# Nanobody substitutions against a bacterial peptidase M15A domain

The target was a bacterial peptidase M15A C-terminal domain-containing protein.

Target sequence: MRSSNFIDWSKIKFFNKKEFKCRCCGNSNISANLVLKLDLARELAETPFIITSGYRCPKHNQEVGGVKDSAHVHGLAVDIAVPDNVARLNILRGLIIAGFRRIGIGKDFIHADIDKSKPNNLWLYPSKAGQAKDK

Starting nanobody, numbered sequentially rather than by an antibody scheme: QVQLVESGGGLVQSGDSLRLSCTASGRPLRLLAMGWYRQAPGKRRELVADIFPNGKTDYADSVKGRFTISRDNTKDTVYLQMNSLKPEDTAVYYCNAYDFYTERDYWGKGTQVTVSS

In silico complex, binder last:
């Protein structure tokens, strides 16, 4: 089964296109493979995924302090709100089982991406030195 | 790895029904996107129907209303109910599984369906 460059949103149970739009320009250049994998992760997690960041255009990415080669700029990443520790556990379990191999743990969010140009990794965002991703 | 075994093919007459089965092993079915493809002689392999872990289905236009894909996660088996068969449905039918974890497709060996006029 091979995804096209265009997402058939009728196949997506838990998300719609607007959840992944760049807050700056409104474009939603999000990967079909990411959305399909995320939909599976959401099913497995059995808890709502609130998308706080999806696609970021280069301008917006710079404004929020993202690195130049951020997976968000290529539509390969999402940030998911984490309201409490039970949600964190459930979201992480769903992401791992669905096959996400790049996961960043923040204070109140989880980053997940499918960027194959970067190594598989689980990392922690600094809570004190780090800034809010959406300044 | 995912192994897939199809069954249920055969020779039938136009208007008949057949039910294909595909049993998956190696990964729980609930983690896989499953599909049926077919290939007639001299033609490209084409999607017939798929079913995603979330239960959503899709069908090729040529089979809508006649074919139904379904699954039983407790038996790790996906089915294709083929009603009102036509000679143009004659093909080798392949079971497909996409594993979101490995990001790979797996294929069965296929089962022949022949519909005589």
């Amino acid at each position: 089964m091979r995804s096209s460059n265009f997402i058939d949103w009728s196949k997506i149970k838990f998300f719609n296109k607007k959840e992944f739009k760049c807050r700056c320009c409104g474009n939603s250049n999000i990967s079909a493979n990411l959305v399909l994998k995320l939909d599976l992760a959401r099913e497995l997690a059995e808890t709502p995924f609130i998308i706080t960041s999806g696609y970021r255009c280069p301008k917006h990415n710079q404004e929020v302090g993202g690195v130049k080669d951020s997976a968000h700029v290529h539509g390969l990443a999402v940030d998911i709100a984490v309201p409490d520790n039970v949600a964190r556990l459930n979201i992480l379990r769903g992401l791992i089982i669905a096959g996400f191999r790049r996961i960043g743990i923040g204070k109140d969010f989880i980053h997940a991406d499918i960027d194959k140009s970067k190594p598989n990794n689980l990392w922690l965002y600094p809570s004190k030195a780090g800034q809010a991703k959406d300044k | 790895q995912v192994q897939l075994v199809e069954s249920g093919g055969g020779l039938v007459q136009s208007g008949d029904s057949l039910r294909l089965s595909c049993t998956a092993s190696g990964r729980p079915l609930r983690l896989l996107a499953m599909g049926w493809y077919r290939q007639a002689p001299g033609k490209r392999r084409e999607l017939v129907a798929d079913i995603f872990p979330n239960g959503k289905t899709d069908y090729a236009d040529s089979v809508k209303g006649r074919f139904t894909i379904s699954r039983d996660n407790t038996k790790d088996t996906v089915y294709l109910q083929m009603n009102s068969l036509k000679p143009e449905d004659t093909a080798v039918y392949y079971c497909n599984a996409y594993d979101f974890y490995t990001e790979r497709d797996y294929w069965g060996k296929g089962t022949q369906v022949t519909v005589s006029s």

Every structure and binding effect described here was predicted by computation, not measured.

## The binding loops and target Lys11

The first mutant, Asp50Glu/Tyr101Arg in the nanobody's CDR2 and CDR3 loops, ranked level with the starting design, which remained the parent sequence. That design had no reliable docking position. In the mutant, Glu50 grazed target Met1, and the new arginine lay against target Gly99 but near the target's own Arg101, where like charges would repel.

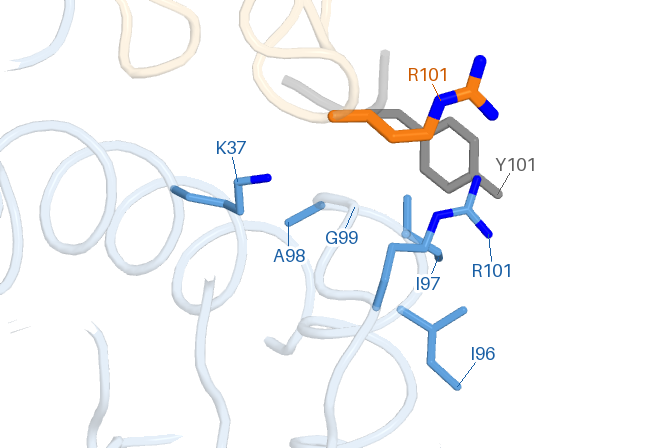
Tyr101Arg near target Lys37, Gly99 and Arg101, with the old side chain gray, the new one orange and target residues blue. Here and below, any dashes link polar atoms that lie close in one sampled model; only those that persist from model to model count as bonds in the text.

Leu31Gln/Asp50Tyr/Phe100Val, one substitution in each CDR, weakened predicted binding. It reduced hydrophobic surface at positions 31 and 100 and removed a charge at 50, but neither version docked reliably, leaving the cause unknown.

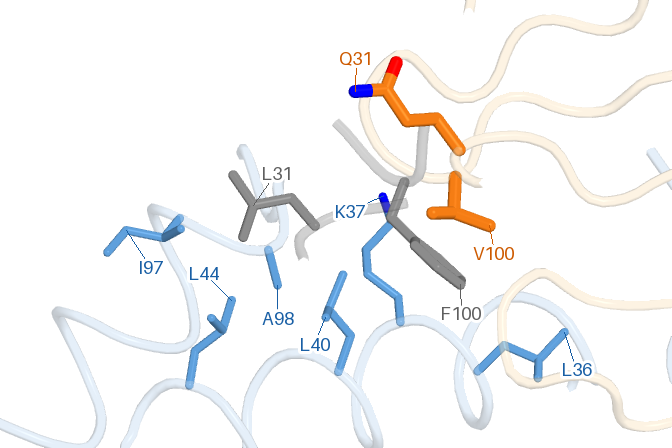
Phe100Val and Leu31Gln near target Leu36, Leu40 and Leu44.

Ala33Tyr/Phe100Tyr, in CDR1 and CDR3, also ranked lower. Two added phenolic hydroxyls offered new hydrogen-bonding groups, yet no dependable interface emerged.

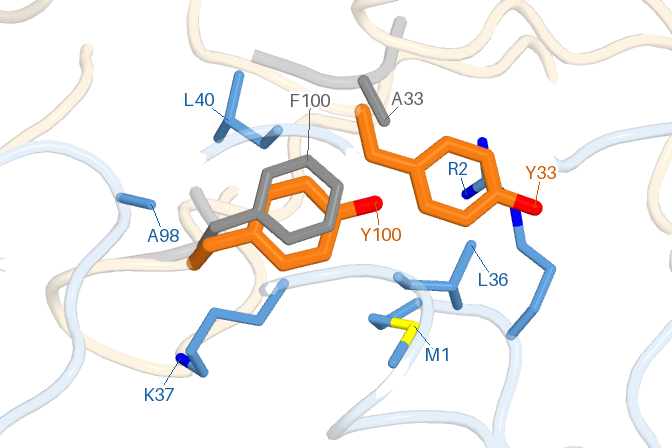
Phe100Tyr and Ala33Tyr near target Arg2, Leu36 and Leu40.

With Ala33Tyr/Phe52Thr, in CDR1 and CDR2, predicted binding was far stronger, and this mutant became the parent sequence. Tyr33 laid its ring against target Arg2 and Leu36 and hydrogen-bonded to target Lys11, which Thr52 also touched. Since Tyr33 had not sufficed in the preceding mutant, the smaller residue at 52 may have made room for this arrangement.

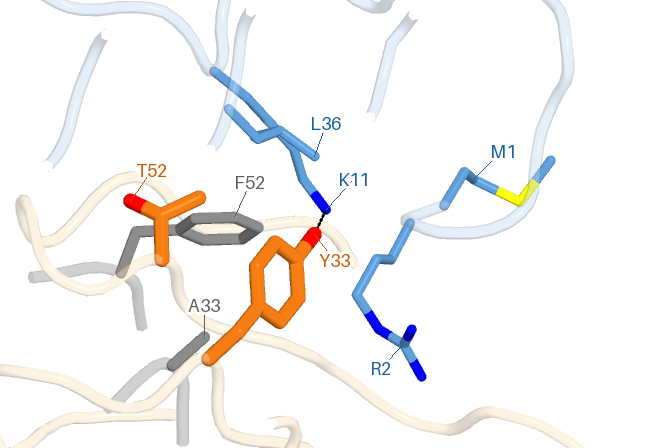
Ala33Tyr and Phe52Thr near target Arg2, Lys11 and Leu36.

The CDR2 mutant Asn54Ser/Thr57His ranked higher again and was carried forward. The shorter Ser54 kept asparagine's contact with target Lys13 but lost its contact with Glu43 and its hydrogen bond to Asp39. His57, like threonine, only brushed target Lys11. These contacts did not account for the gain.

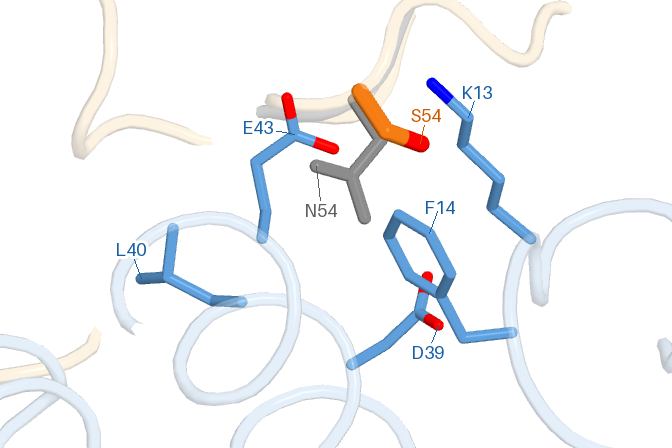
Asn54Ser near target Lys13, Asp39 and Glu43.

## CDR3, CDR2 and the target helix around Leu40

Phe100Gln/Asp105Val, both in CDR3, made predicted binding much weaker. Phe100 had rested on target Leu36, Lys37 and Leu40, with a backbone hydrogen bond to Lys37, while Asp105 formed a salt bridge with target Arg2. The mutant had no reliable placement, plausibly because polar glutamine suited the leucines poorly and valine could not pair with arginine.

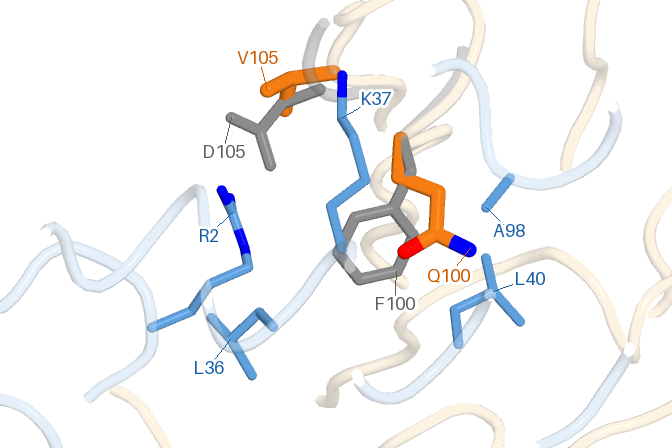
Phe100Gln and Asp105Val, overlaid on the parent's pose, near target Arg2, Leu36 and Leu40.

The CDR3 mutant Asn96Pro/Tyr98Leu/Tyr101Ser ranked far lower. Leu98 lost tyrosine's packing against target Arg2, and Ser101 gave up close contact with target Gly99 and a backbone hydrogen bond to target Arg101. Position 96 moved from grazing Arg2 to packing on target Met1. Binder Tyr33, Tyr37 and Asp105 also gained contacts with Met1, but Asp105 lost its salt bridge. Contact with the chain's tip apparently could not replace the hold on Arg2 and Gly99.

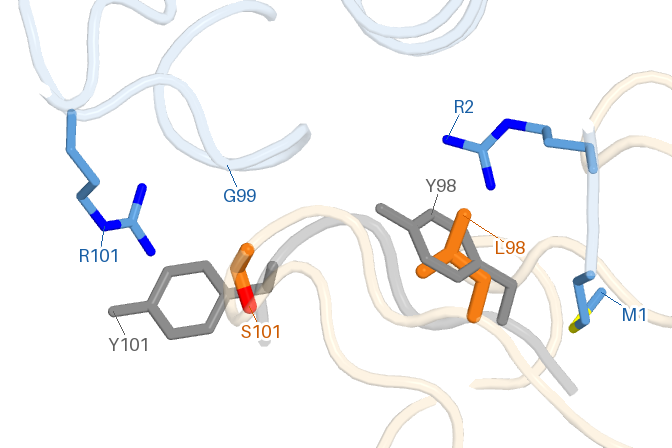
Tyr101Ser and Tyr98Leu near target Met1, Arg2, Gly99 and Arg101.

Predicted binding fell sharply with Pro53Val/Glu103Tyr, in CDR2 and CDR3. Pro53 had touched target Leu40, and Glu103 had formed salt bridges with target Lys37 and Lys116. The docking became uncertain, perhaps because neutral tyrosine could not balance those lysines.

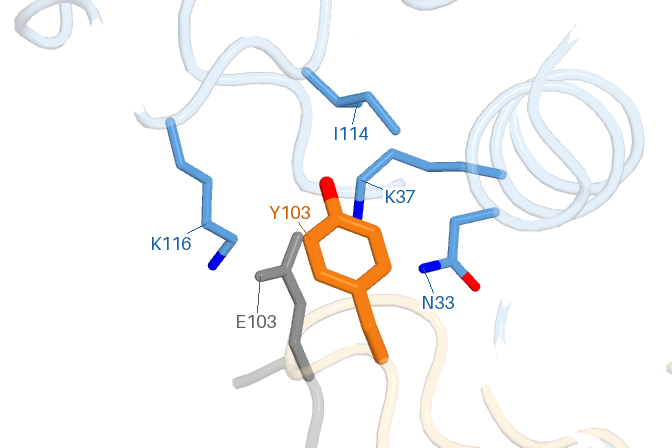
Glu103Tyr near target Asn33, Lys37 and Lys116.

Pro53Leu/Tyr101Asn, in the same loops, likewise ranked much lower and did not dock convincingly. Leucine retained hydrophobic character at the position facing target Leu40, but asparagine lacked the broad ring that had covered target Gly99. Either substitution could have been responsible.

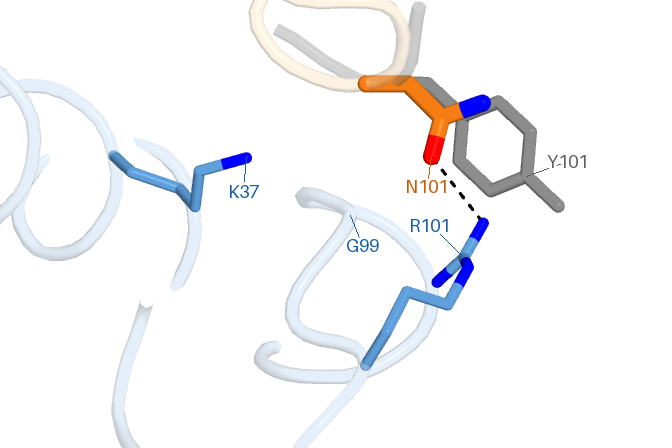
Tyr101Asn near target Lys37, Gly99 and Arg101.

For the CDR3 mutant Tyr98Gly/Glu103Met, predicted binding was far weaker, with no settled binding position. Glycine removed the ring beside target Arg2 and probably loosened the loop. Methionine offered roughly glutamate's length without the charge that had attracted target Lys37 and Lys116.

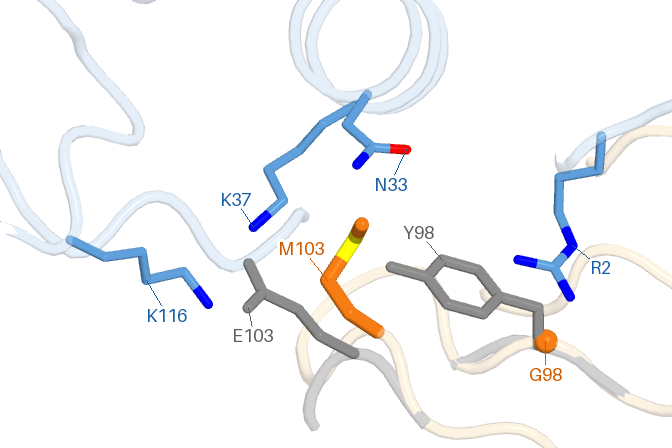
Glu103Met and Tyr98Gly, overlaid on the parent's pose, near target Arg2, Lys37 and Lys116.

## The surface around target Arg2 and Lys11

Tyr33Trp/His57Trp/Phe100Leu, spanning all three CDRs, ranked far below the parent sequence. Trp33 still covered target Arg2 and Leu36 but lost the hydrogen bond to Lys11, and Trp57 lost histidine's faint touch on that lysine. Leu100 kept target Leu40 and the backbone bond to Lys37, but no longer packed against Leu36 or Lys37. A new hydrogen bond from binder Asn96 to Arg2 apparently did not compensate.

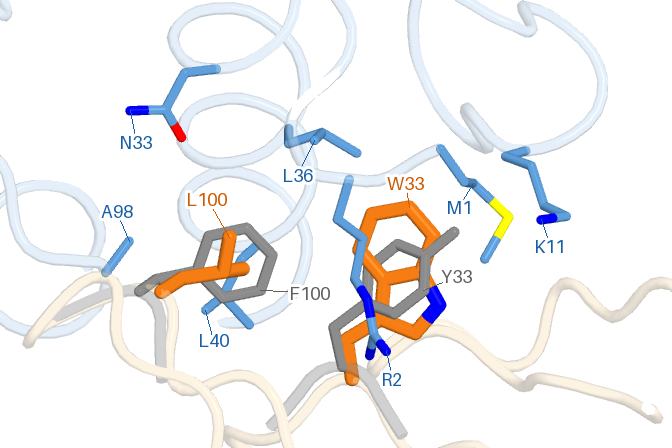
Phe100Leu and Tyr33Trp near target Arg2, Lys11, Leu36 and Leu40.

Tyr33Gly/Thr52Phe, in CDR1 and CDR2, greatly weakened predicted binding. It removed the tyrosine linking target Arg2, Leu36 and Lys11 and restored a bulky ring where threonine had met Lys11. As in the similar starting design, no reliable complex appeared.

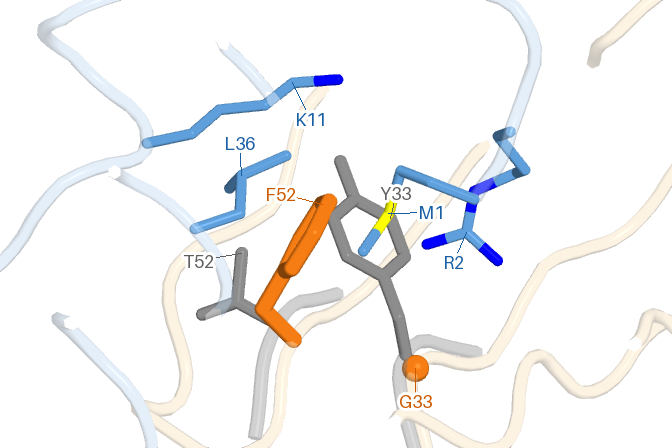
Thr52Phe and Tyr33Gly near target Arg2, Lys11 and Leu36.

A much lower rank also followed Asp50Ser/Tyr98His, in CDR2 and CDR3. Serine could not reproduce Asp50's salt bridge with target Lys11, and histidine offered target Arg2 a smaller, more polar ring. Either loss might explain why the mutant lacked a clear docking position.

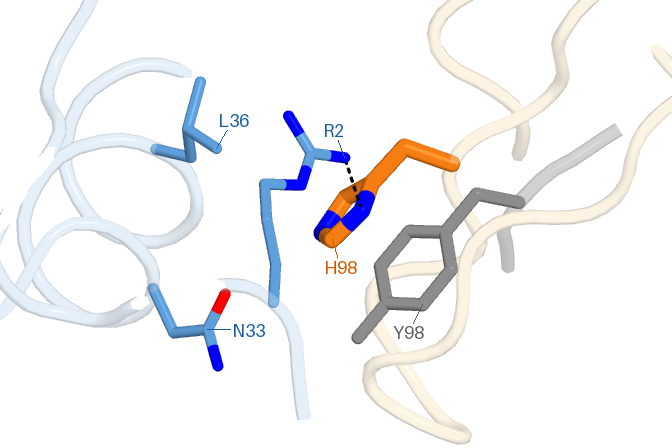
Tyr98His near target Arg2, Asn33 and Leu36.

The CDR3 mutant Tyr98Met/Glu103Pro ranked far lower and could not be placed with confidence. It removed both the aromatic face beside target Arg2 and the acid between target Lys37 and Lys116. Proline may also have distorted the loop.

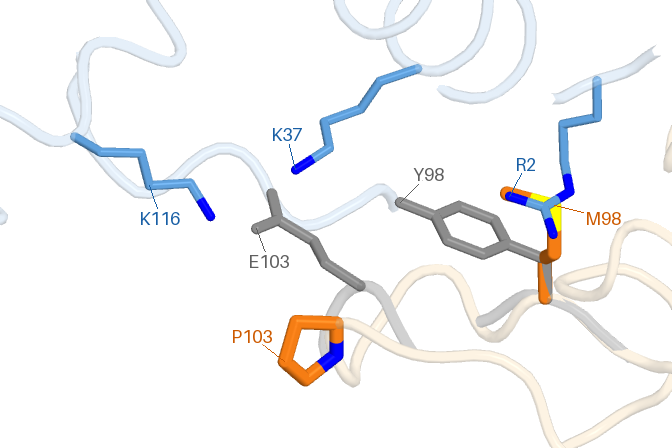
Glu103Pro and Tyr98Met, overlaid on the parent's pose, near target Arg2, Lys37 and Lys116.

## The interface rim and the target helix

Predicted binding was much weaker for Leu31Tyr/Lys56Trp/Thr102Glu, one substitution per CDR. Leu31 had nestled against target Leu44 and Ile97, Lys56 had lain along target Lys11 and Lys13, and Thr102 had skimmed target Arg101. The large rings may have crowded their sites, although the mutant's uncertain docking left this open.

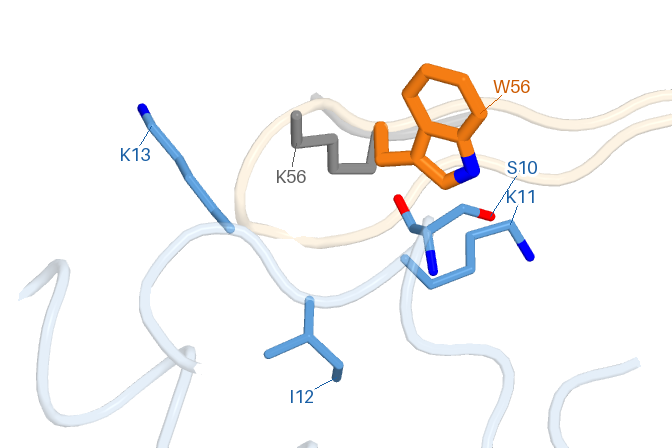
Lys56Trp, overlaid on the parent's pose, near target Lys11, Ile12 and Lys13.

Pro53Tyr/Phe100Tyr/Thr102Asp, in CDR2 and CDR3, ranked higher and became the parent sequence. Where proline had touched only target Leu40, Tyr53 spread across Asp39, Leu40 and Glu43 and hydrogen-bonded to both the side chain and backbone of Asp39. Tyr100 kept target Leu36, Leu40 and the backbone bond to Lys37, while Asp102 made no lasting contact.

Elsewhere, binder Leu31 reached target Leu40, Lys56 reached target Ile12, and Tyr98 hydrogen-bonded to target Asn33, although binder Tyr101 lost its bond to target Arg101. Tyr53, matching a partly greasy, partly acidic surface, was the likeliest contributor but was never tested alone.

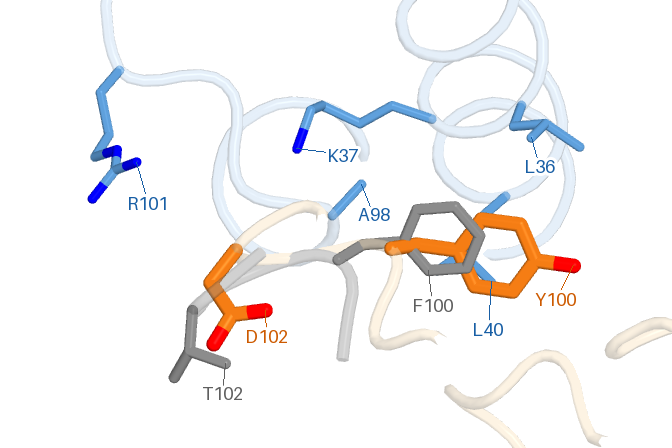
Phe100Tyr and Thr102Asp near target Leu36, Lys37, Leu40 and Arg101.

Tyr33Glu/Tyr100Leu, in CDR1 and CDR3, made predicted binding far weaker. Glu33 still touched target Arg2 but lost Leu36 and the hydrogen bond to Lys11, whereas Leu100 preserved tyrosine's contacts. Binder Lys56 left target Ile12, and Tyr101 traded its backbone bond to target Lys37 for one to target Arg101. The losses suggested that an acid could not substitute for the ring at 33, even beside basic residues.

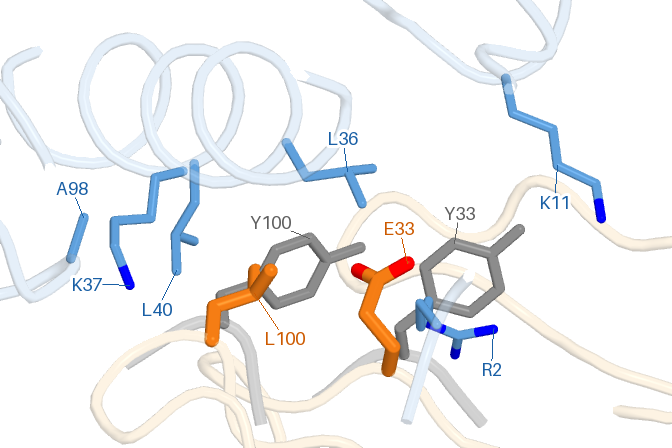
Tyr100Leu and Tyr33Glu near target Arg2, Lys11, Leu36 and Leu40.

Tyr53Lys/Tyr98Thr, in CDR2 and CDR3, ranked far lower, with no dependable docking. Lysine might have complemented target Asp39 and Glu43, but it lacked tyrosine's flat packing surface. Threonine was probably too short to maintain Tyr98's contacts with target Arg2 and Asn33.

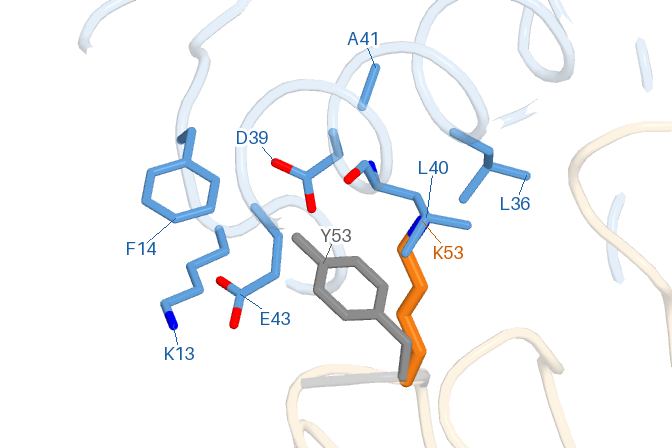
Tyr53Lys, overlaid on the parent's pose, near target Asp39, Leu40 and Glu43.

## The assembled interface

The best design combined Ala33Tyr/Phe52Thr, Asn54Ser/Thr57His and Pro53Tyr/Phe100Tyr/Thr102Asp. It ranked far above the start and had a confidently predicted interface.

Final sequence: QVQLVESGGGLVQSGDSLRLSCTASGRPLRLLYMGWYRQAPGKRRELVADITYSGKHDYADSVKGRFTISRDNTKDTVYLQMNSLKPEDTAVYYCNAYDYYDERDYWGKGTQVTVSS

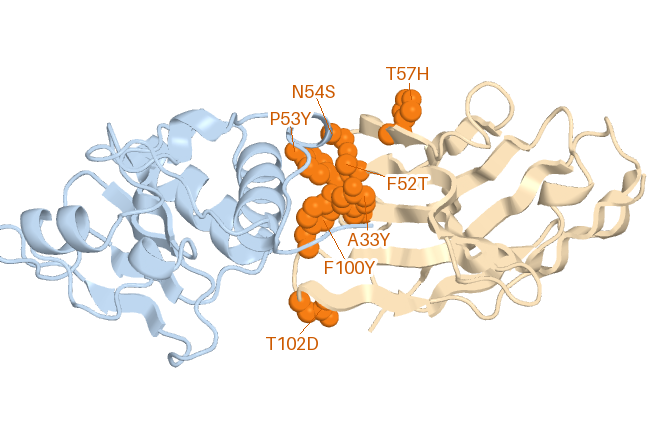
The final complex, with the target pale blue, the binder pale orange and side chains that differ from the start as orange spheres.

The predictions favored aromatic side chains across the target's exposed helix and neighboring loops: Tyr33 between target Arg2, Leu36 and Lys11, Tyr53 over Asp39 and Leu40, Tyr98 against Arg2, and Tyr101 on Gly99. Tyrosine or phenylalanine at binder position 100 covered target Leu36 and Leu40. Binder Leu31 met target Leu40 and Leu44, while compact Thr52 and flexible Lys56 lay beside target Lys11.

They also favored keeping acids opposite the target's basic residues: Asp50 with Lys11, Glu103 with Lys37 and Lys116, and Asp105 with Arg2. Because substitutions always came in groups, these individual roles remained inferences. The changes to avoid, on this computed evidence, were neutralizing those acids, replacing the interface rings, and adding bulk at binder positions 31, 52 or 56.